# Designing a minibinder against an anti-sigma factor antagonist

The target is an anti-sigma factor antagonist from Nitrospirota.

Target sequence: MKTNLEIRQGAAVVNVSGEINLYTSSHLRETIITLIKKKTAIIVVNMKDVADIDSSGVATFVEALNEMSKYGGKLRFVSVSAKVVKIFNFSKLDRFFEIYTDLEQAVAS

Starting binder sequence: SERAKRAKELYDILAGDIAGFEQGVIDFAKNSSDKDPDYVAKIIQDNLDHIAPHYKTLADLKAQM

Structure prediction before any mutation:
Amino acid sequence: MKTNLEIRQGAAVVNVSGEINLYTSSHLRETIITLIKKKTAIIVVNMKDVADIDSSGVATFVEALNEMSKYGGKLRFVSVSAKVVKIFNFSKLDRFFEIYTDLEQAVAS
Amino acid sequence: SERAKRAKELYDILAGDIAGFEQGVIDFAKNSSDKDPDYVAKIIQDNLDHIAPHYKTLADLKAQM
Repeated sequence: MKTNLEIRQGAAVVNVSGEINLYTSSHLRETIITLIKKKTAIIVVNMKDVADIDSSGVATFVEALNEMSKYGGKLRFVSVSAKVVKIFNFSKLDRFFEIYTDLEQAVAS
Repeated sequence: SERAKRAKELYDILAGDIAGFEQGVIDFAKNSSDKDPDYVAKIIQDNLDHIAPHYKTLADLKAQM
């Protein structure tokens, strides 16, 4: 599993590849928490290469939602696979997540 | 309030997610009785250490309700 951080139009883009599971989510969490500590206004999680997510990944994204709401930050997702979208919907997280198909829209809004 | 309602919804989602994780750890322990107990203990502890920050998130959400 790989995570890569880049800045695009003032937004932090976290590019994730592989499966988000117990072994990989702690590194993803550290990346996101570091950005939250800096009060990053927009965090975009690029899910293009993410095949699956489990309970540890769900918990990480709920943590990020809660922490970012405290300073008005926005957590956004781009290129979420149909499988992962269904997981978000079954978990009732779809109403809390801003999901985009286009990275430019996710960073510009 | 809308903020409290949002916090309750996220709390319920996370609580269910954590409960499923906890049951998985219990099941692993039950299904590993014939394994090296030091290996089993390490796996259980690694899992609990991973979920520990999310108990803090759960408590924080509850306080907002």

All structures and outcomes described here are computed predictions, and none has been checked by experiment.

## The target-facing side of helix 2

The starting design serves as the template, the best design so far, on which each candidate is built. The first swap, H50P, replaces a histidine in binder helix 2 that touches target Leu22, Ser25 and Ser56 and hydrogen-bonds to Ser25. The candidate is far inferior by the score, and no reliable complex is predicted. Proline cannot make that hydrogen bond and probably distorts the helix as well.

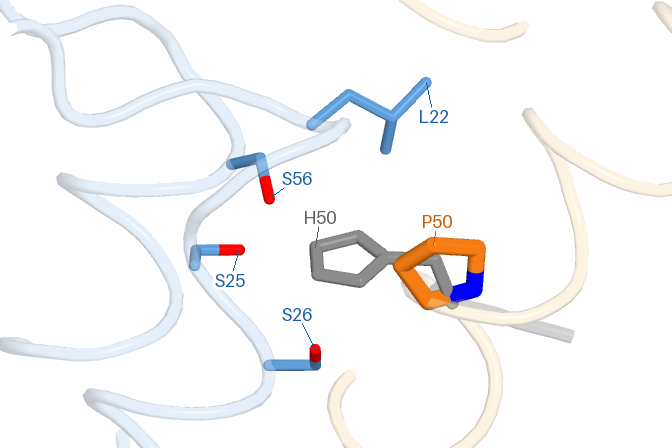
H50P beside target Leu22, Ser25, Ser26 and Ser56, with the old side chain gray, the new one orange and target residues blue. Only one of the repeated predictions is pictured each time, with dashes for its possible hydrogen bonds; only those that persist from model to model count as bonds in the text.

Two turns along the same helix, T57A trims a threonine that rests against target Glu63. This candidate comes out far behind in the prediction, with its placement on the target uncertain. Alanine lacks threonine's hydroxyl and branching methyl group, but that small loss hardly explains so large a drop.

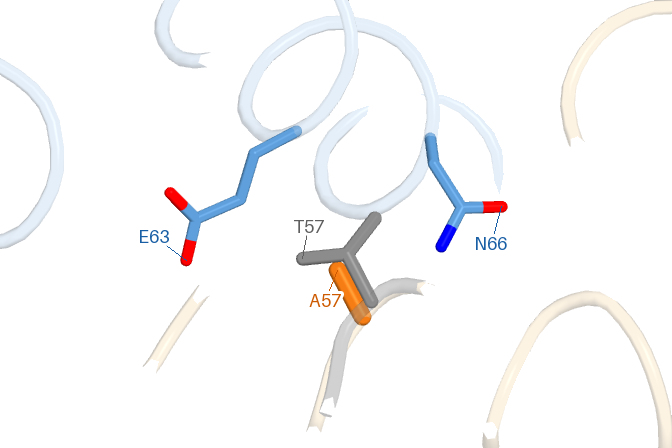
T57A next to target Glu63 and Asn66.

## The middle of helix 1

L10Y and L14M together alter two leucines in binder helix 1. Leu10 touches target Phe96, while Leu14 lies against target Ala59 and Val62. The pair is far inferior by the score and yields no dependable binding arrangement. A bulky tyrosine or a longer, more flexible methionine may fit this nonpolar surface poorly, though their effects cannot be separated.

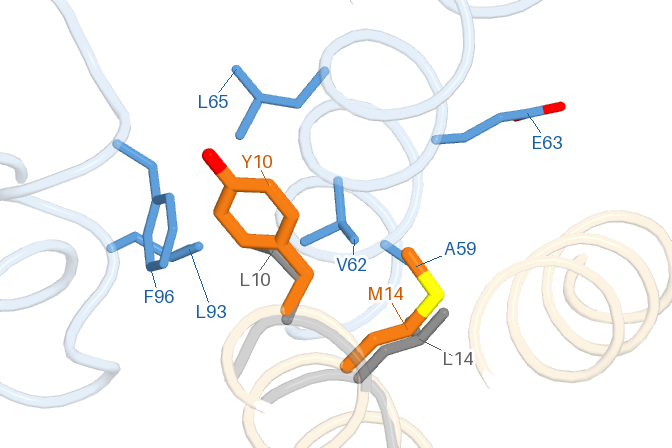
L10Y and L14M laid onto the template's pose, near target Ala59, Val62, Leu65, Leu93 and Phe96.

One turn onward, D17L puts leucine in place of an aspartate that contacts target Ser55 and Val58. The candidate comes out far ahead in the prediction and becomes the template. Binder Leu17 keeps both neighbours and adds target Ala59. Elsewhere, binder His54 gains target Thr60, and binder Leu14 loses target Val62. Burying a carboxylate without a charged partner is costly, so a hydrocarbon side chain of similar shape probably suits this largely nonpolar patch much better.

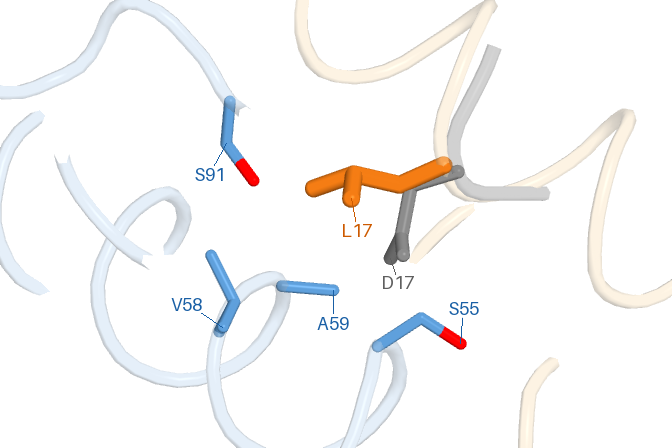
D17L among target Ser55, Val58, Ala59 and Ser91.

I13Q introduces an amide where the binder's isoleucine meets target Lys92, Leu93 and Phe96. By the score, the result is far inferior to the new template. Binder Gln13 retains the first two contacts but loses the phenylalanine, while binder Leu14 regains target Val62. The target's leucine and aromatic ring seem to favor a compact nonpolar partner here.

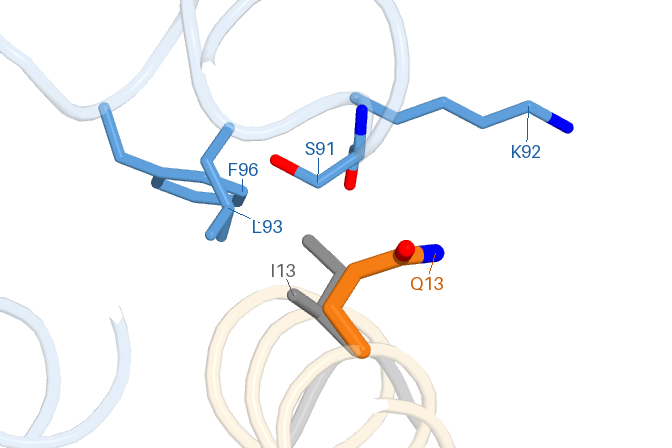
I13Q facing target Ser91, Lys92, Leu93 and Phe96.

## Around target Asn66 and Phe96

The next candidate combines L14F, at a helix 1 leucine touching target Ala59, with L61M, at a helix 2 leucine touching target Asn66. It comes out far behind in the prediction. Binder Phe14 reaches target Ala59 and Val62, and binder Met61 stays against target Asn66. However, binder Leu17 loses target Ala59 and binder His54 loses target Thr60. The larger ring may push its neighbours off the surface, although either swap could be responsible.

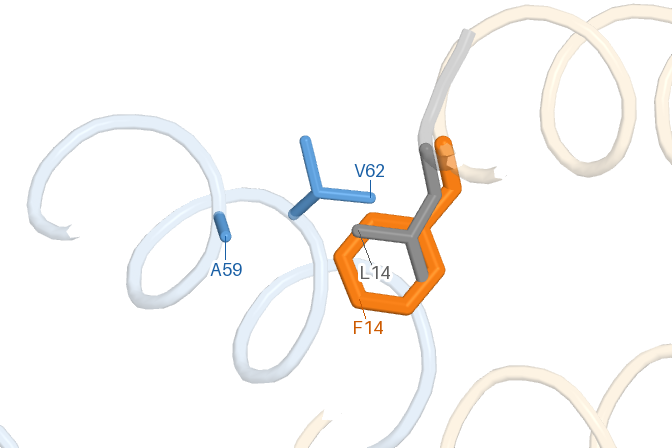
L14F beside target Ala59 and Val62.

L61Q changes only the leucine next to target Asn66. The candidate is far inferior by the score, and the binder can no longer be placed with confidence. Although glutamine could in principle hydrogen-bond to asparagine, the result suggests that binder position 61 contributes more as a nonpolar surface.

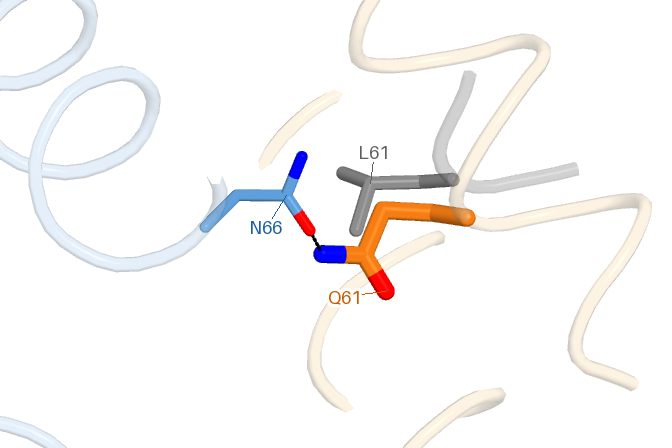
L61Q next to target Asn66.

Near the start of helix 1, R6L replaces an arginine lying against target Phe96. The prediction puts it about level with the template, which is retained. Binder Leu6 keeps that contact, while binder Arg3 now meets target Lys70 and binder Leu10 meets target Asn66. Leucine probably stands in for the hydrocarbon stem of arginine, whose charge seems dispensable.

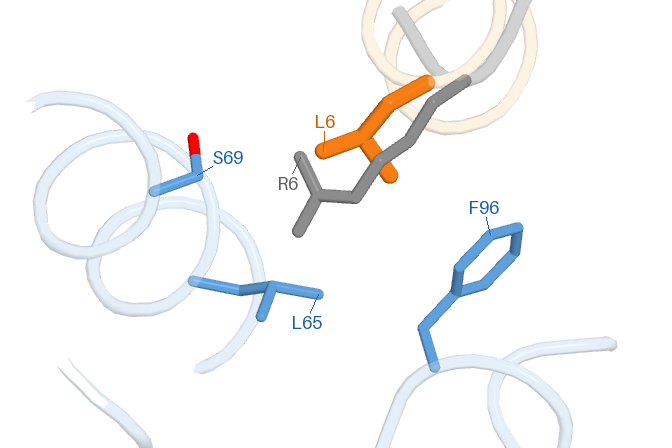
R6L near target Leu65, Ser69 and Phe96.

E9D shortens a helix 1 glutamate that forms a salt bridge with target Arg95 and touches target Phe96. The candidate is roughly equivalent by the score and is not carried forward. Binder Asp9 preserves both interactions, so either acid appears long enough to reach.

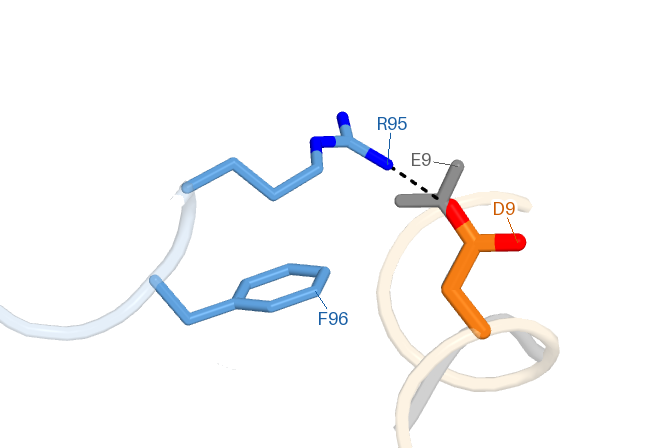
E9D with target Arg95 and Phe96.

I13F and N47F add an aromatic ring to each helix. Binder Ile13 contacts target Lys92, Leu93 and Phe96, and binder Asn47 contacts target Leu22 in a loop. Together the swaps come out far behind in the prediction, leaving no trustworthy model of the complex. Crowding at either site is plausible, since a hydrophobic side chain must also fit the space available.

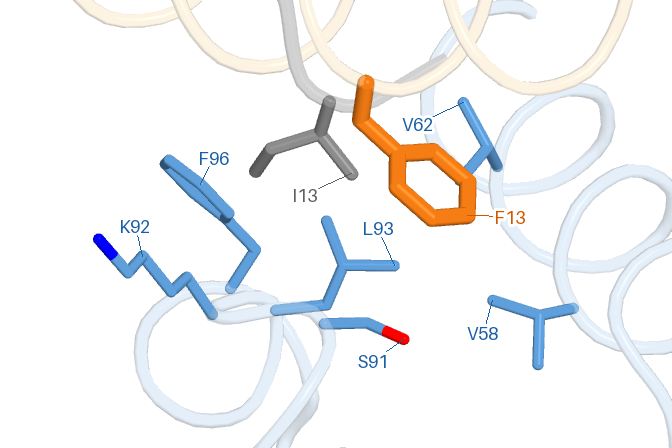
I13F among target Val58, Val62, Lys92, Leu93 and Phe96.

In the current template, binder Leu10 touches target Leu65 and Phe96, and L10M exchanges it for an unbranched side chain. This candidate is inferior by the score, even though binder Met10 keeps both partners and adds target Asn66. The contacts do not explain the decline. One possibility is the greater cost of holding flexible methionine still.

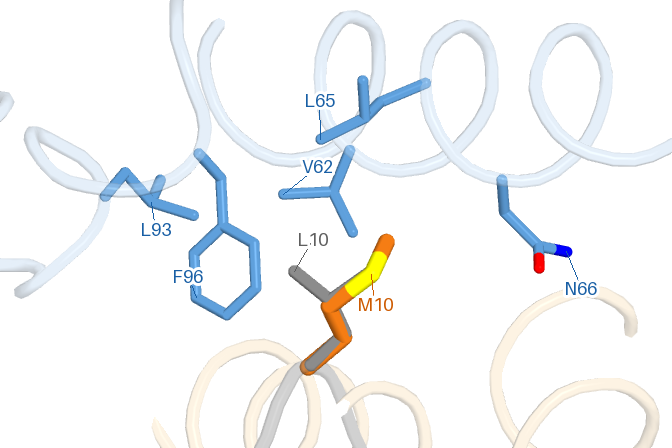
L10M surrounded by target Val62, Leu65, Asn66, Leu93 and Phe96.

I13S shrinks the isoleucine beside target Lys92, Leu93 and Phe96, while L14F enlarges the adjacent leucine on target Ala59. The combination comes out behind in the prediction. Binder Ser13 hydrogen-bonds to the backbone of target Lys92 but loses target Phe96, and binder Phe14 adds target Val62. Binder His54 and Thr57 lose target Thr60 and Glu63, respectively. The new hydrogen bond apparently cannot offset the lost packing, though neither swap is isolated.

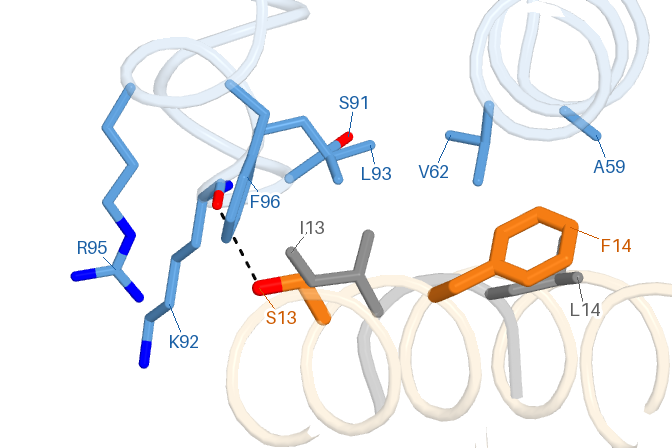
I13S and L14F near target Ala59, Val62, Lys92, Leu93 and Phe96.

R6M replaces the binder arginine that lies against target Phe96, and L61Q replaces the binder leucine beside target Asn66. The candidate is far inferior by the score, and its position on the target is unresolved. Since L61Q alone causes a large drop on this same template, it is probably enough to account for the result. The effect of methionine at position 6 remains unknown.

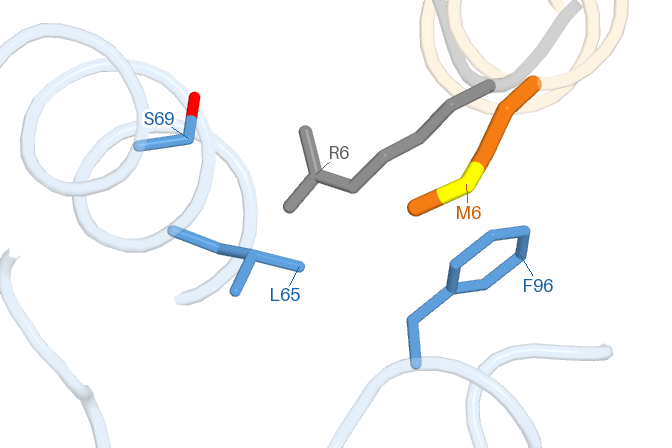
R6M near target Leu65, Ser69 and Phe96.

## Helix 2 and its polar neighbours

P53A replaces a proline within binder helix 2 that leans on target Arg29. The candidate is superior by the score and becomes the template, carrying D17L with it. Binder Ala53 only grazes target Arg29 and Glu63, but contacts shift elsewhere. Binder Leu14 regains target Val62, binder Phe21 moves from target Leu22 to Ser56, and binder Phe28 picks up target Leu22. Binder His50 and His54 lose target Leu22 and Thr60, respectively. Alanine restores the backbone NH that proline lacks, so the gain probably reflects a more regular helix that seats differently.

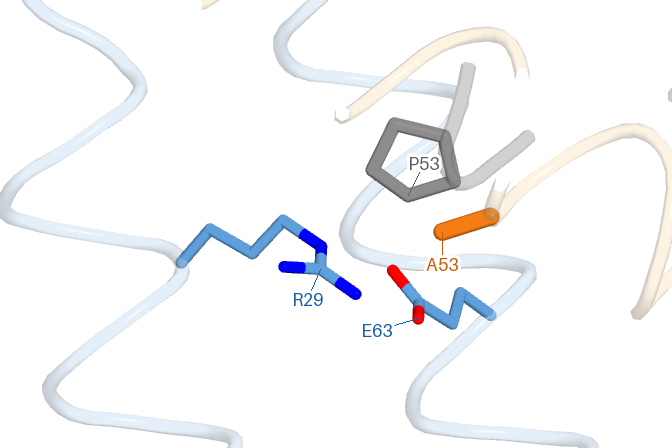
P53A near target Arg29 and Glu63.

Binder Asn47 now touches target Leu22 and hydrogen-bonds to its backbone, and N47V removes the amide involved. The swap comes out behind in the prediction. Valine keeps the contact without the bond, while binder His50 leaves target Ser26 and hydrogen-bonds to target Ser25 and Thr60. The lost backbone bond and valine's weak preference for helices may both contribute.

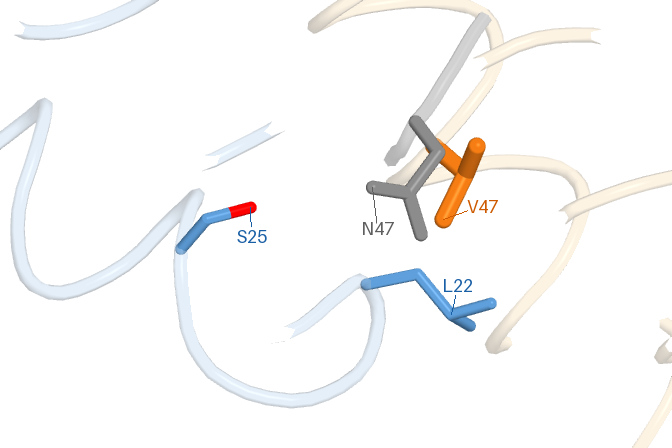
N47V beside target Leu22 and Ser25.

D60N neutralizes a helix 2 aspartate that hydrogen-bonds to target Asn66, forms a salt bridge with target Lys70 and sits near the like charge of target Glu67. The candidate is about even by the score, so the template stands. Binder Asn60 keeps only the hydrogen bond. Losing an attraction and a repulsion together may leave little net effect.

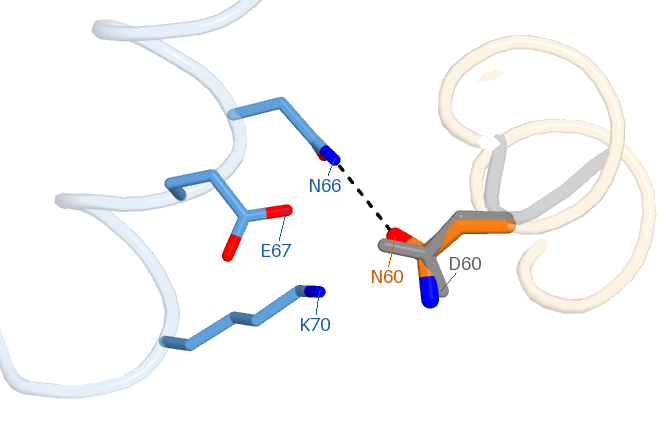
D60N facing target Asn66, Glu67 and Lys70.

Also in helix 2, D46L is paired with T57A. Binder Asp46 just brushes target Ser26, and binder Thr57 now rests on target Asn66. The pair comes out about level in the prediction and is not adopted. Binder Leu46 remains peripheral, binder Ala57 touches target Glu63, and binder His50 again trades target Ser26 for hydrogen bonds to target Ser25 and Thr60. Because T57A alone is so damaging in the starting design, its effect seems to depend on context, whether the updated template or the accompanying swap.

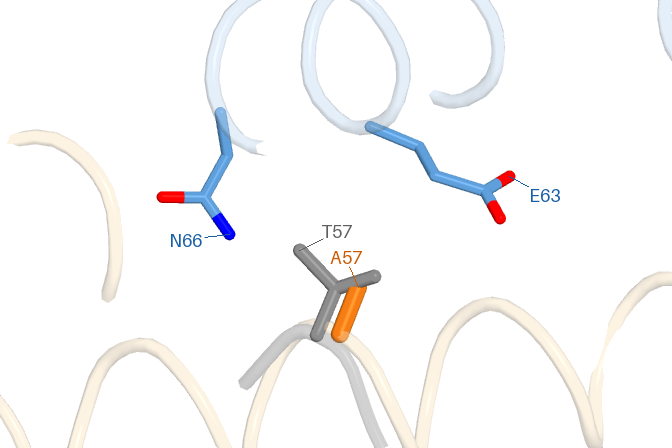
T57A with target Glu63 and Asn66.

## Along the target helix from Ser56 to Asn66

F21Q replaces a helix 1 phenylalanine touching target Ser56, and L61F replaces the helix 2 leucine touching target Asn66. This candidate comes out ahead in the prediction, and both swaps enter the template. Binder Gln21 stays on target Ser56, while binder Phe61 spans target Val62 and Asn66. Binder Asp46 and His54 gain hydrogen bonds to target Ser26 and Glu63, respectively. Binder Leu10 loses target Leu65, and binder Gln64 loses its bond to target Asn66. The new ring may extend the nonpolar core, and glutamine may suit a serine neighbour, but neither swap can be credited alone.

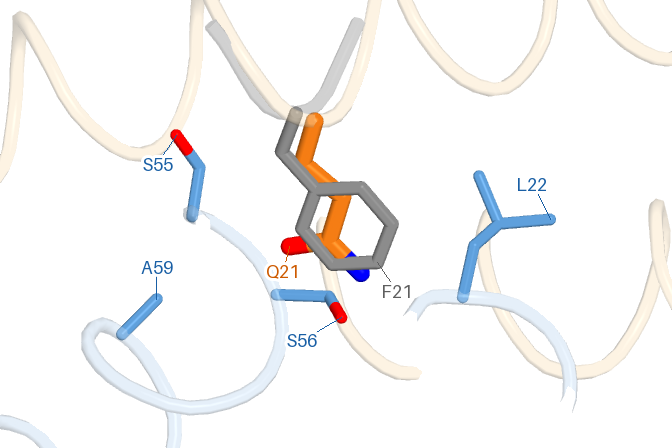
F21Q near target Leu22, Ser55, Ser56 and Ala59.

L14K and F61H alter two binder residues that share target Val62. Leu14 also contacts target Ala59, and Phe61 also contacts target Asn66. The pair is far inferior by the score, with no convincing placement on the target. Burying a lysine charge in this nonpolar patch may be costly, as may the smaller, more polar histidine ring, but the two effects cannot be told apart.

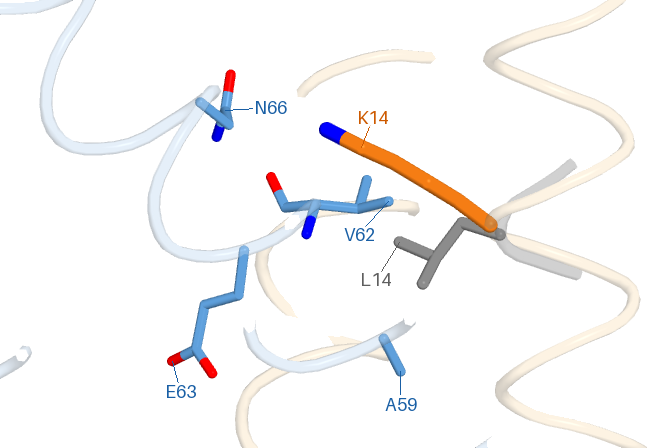
L14K laid onto the template's pose, near target Ala59, Val62, Glu63 and Asn66.

## The interface as a whole

The best design overall carries D17L, F21Q, P53A and L61F. It is far superior to the starting design by the score, and its interface is predicted with confidence.

Final binder sequence: SERAKRAKELYDILAGLIAGQEQGVIDFAKNSSDKDPDYVAKIIQDNLDHIAAHYKTLADFKAQM

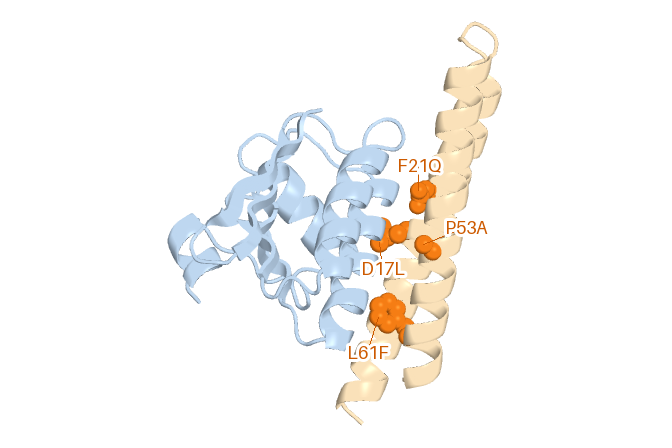
The whole final complex, with the target pale blue, the binder pale orange and the side chains that differ from the start shown as orange spheres.

The predictions favor a row of aliphatic side chains along binder helix 1. Leu10 and Ile13 cover target Phe96, with Ile13 also reaching target Lys92 and Leu93, while Leu14 and Leu17 cover target Val58, Ala59 and Val62. Leucine in place of aspartate at position 17 gives the largest single gain. Every candidate that alters position 10, 13 or 14 falls behind, although several include a second swap, so shape appears to matter along with hydrophobicity.

On binder helix 2, the predictions favor alanine over proline at position 53, an asparagine at 47 that can bond to the backbone of target Leu22, and a sizeable nonpolar side chain at 61. Phenylalanine there does best, in company with glutamine at 21. Binder His50 and His54 remain against the target's polar residues. The edges are more tolerant: binder position 6 accepts arginine or leucine, position 9 either acid opposite target Arg95, and position 60 aspartate or asparagine opposite target Asn66.

The changes the predictions argue against are polar or charged groups at binder positions 13, 14, 17 and 61, bulky rings at 10, 13 and 14, and proline in the target-facing stretch of helix 2.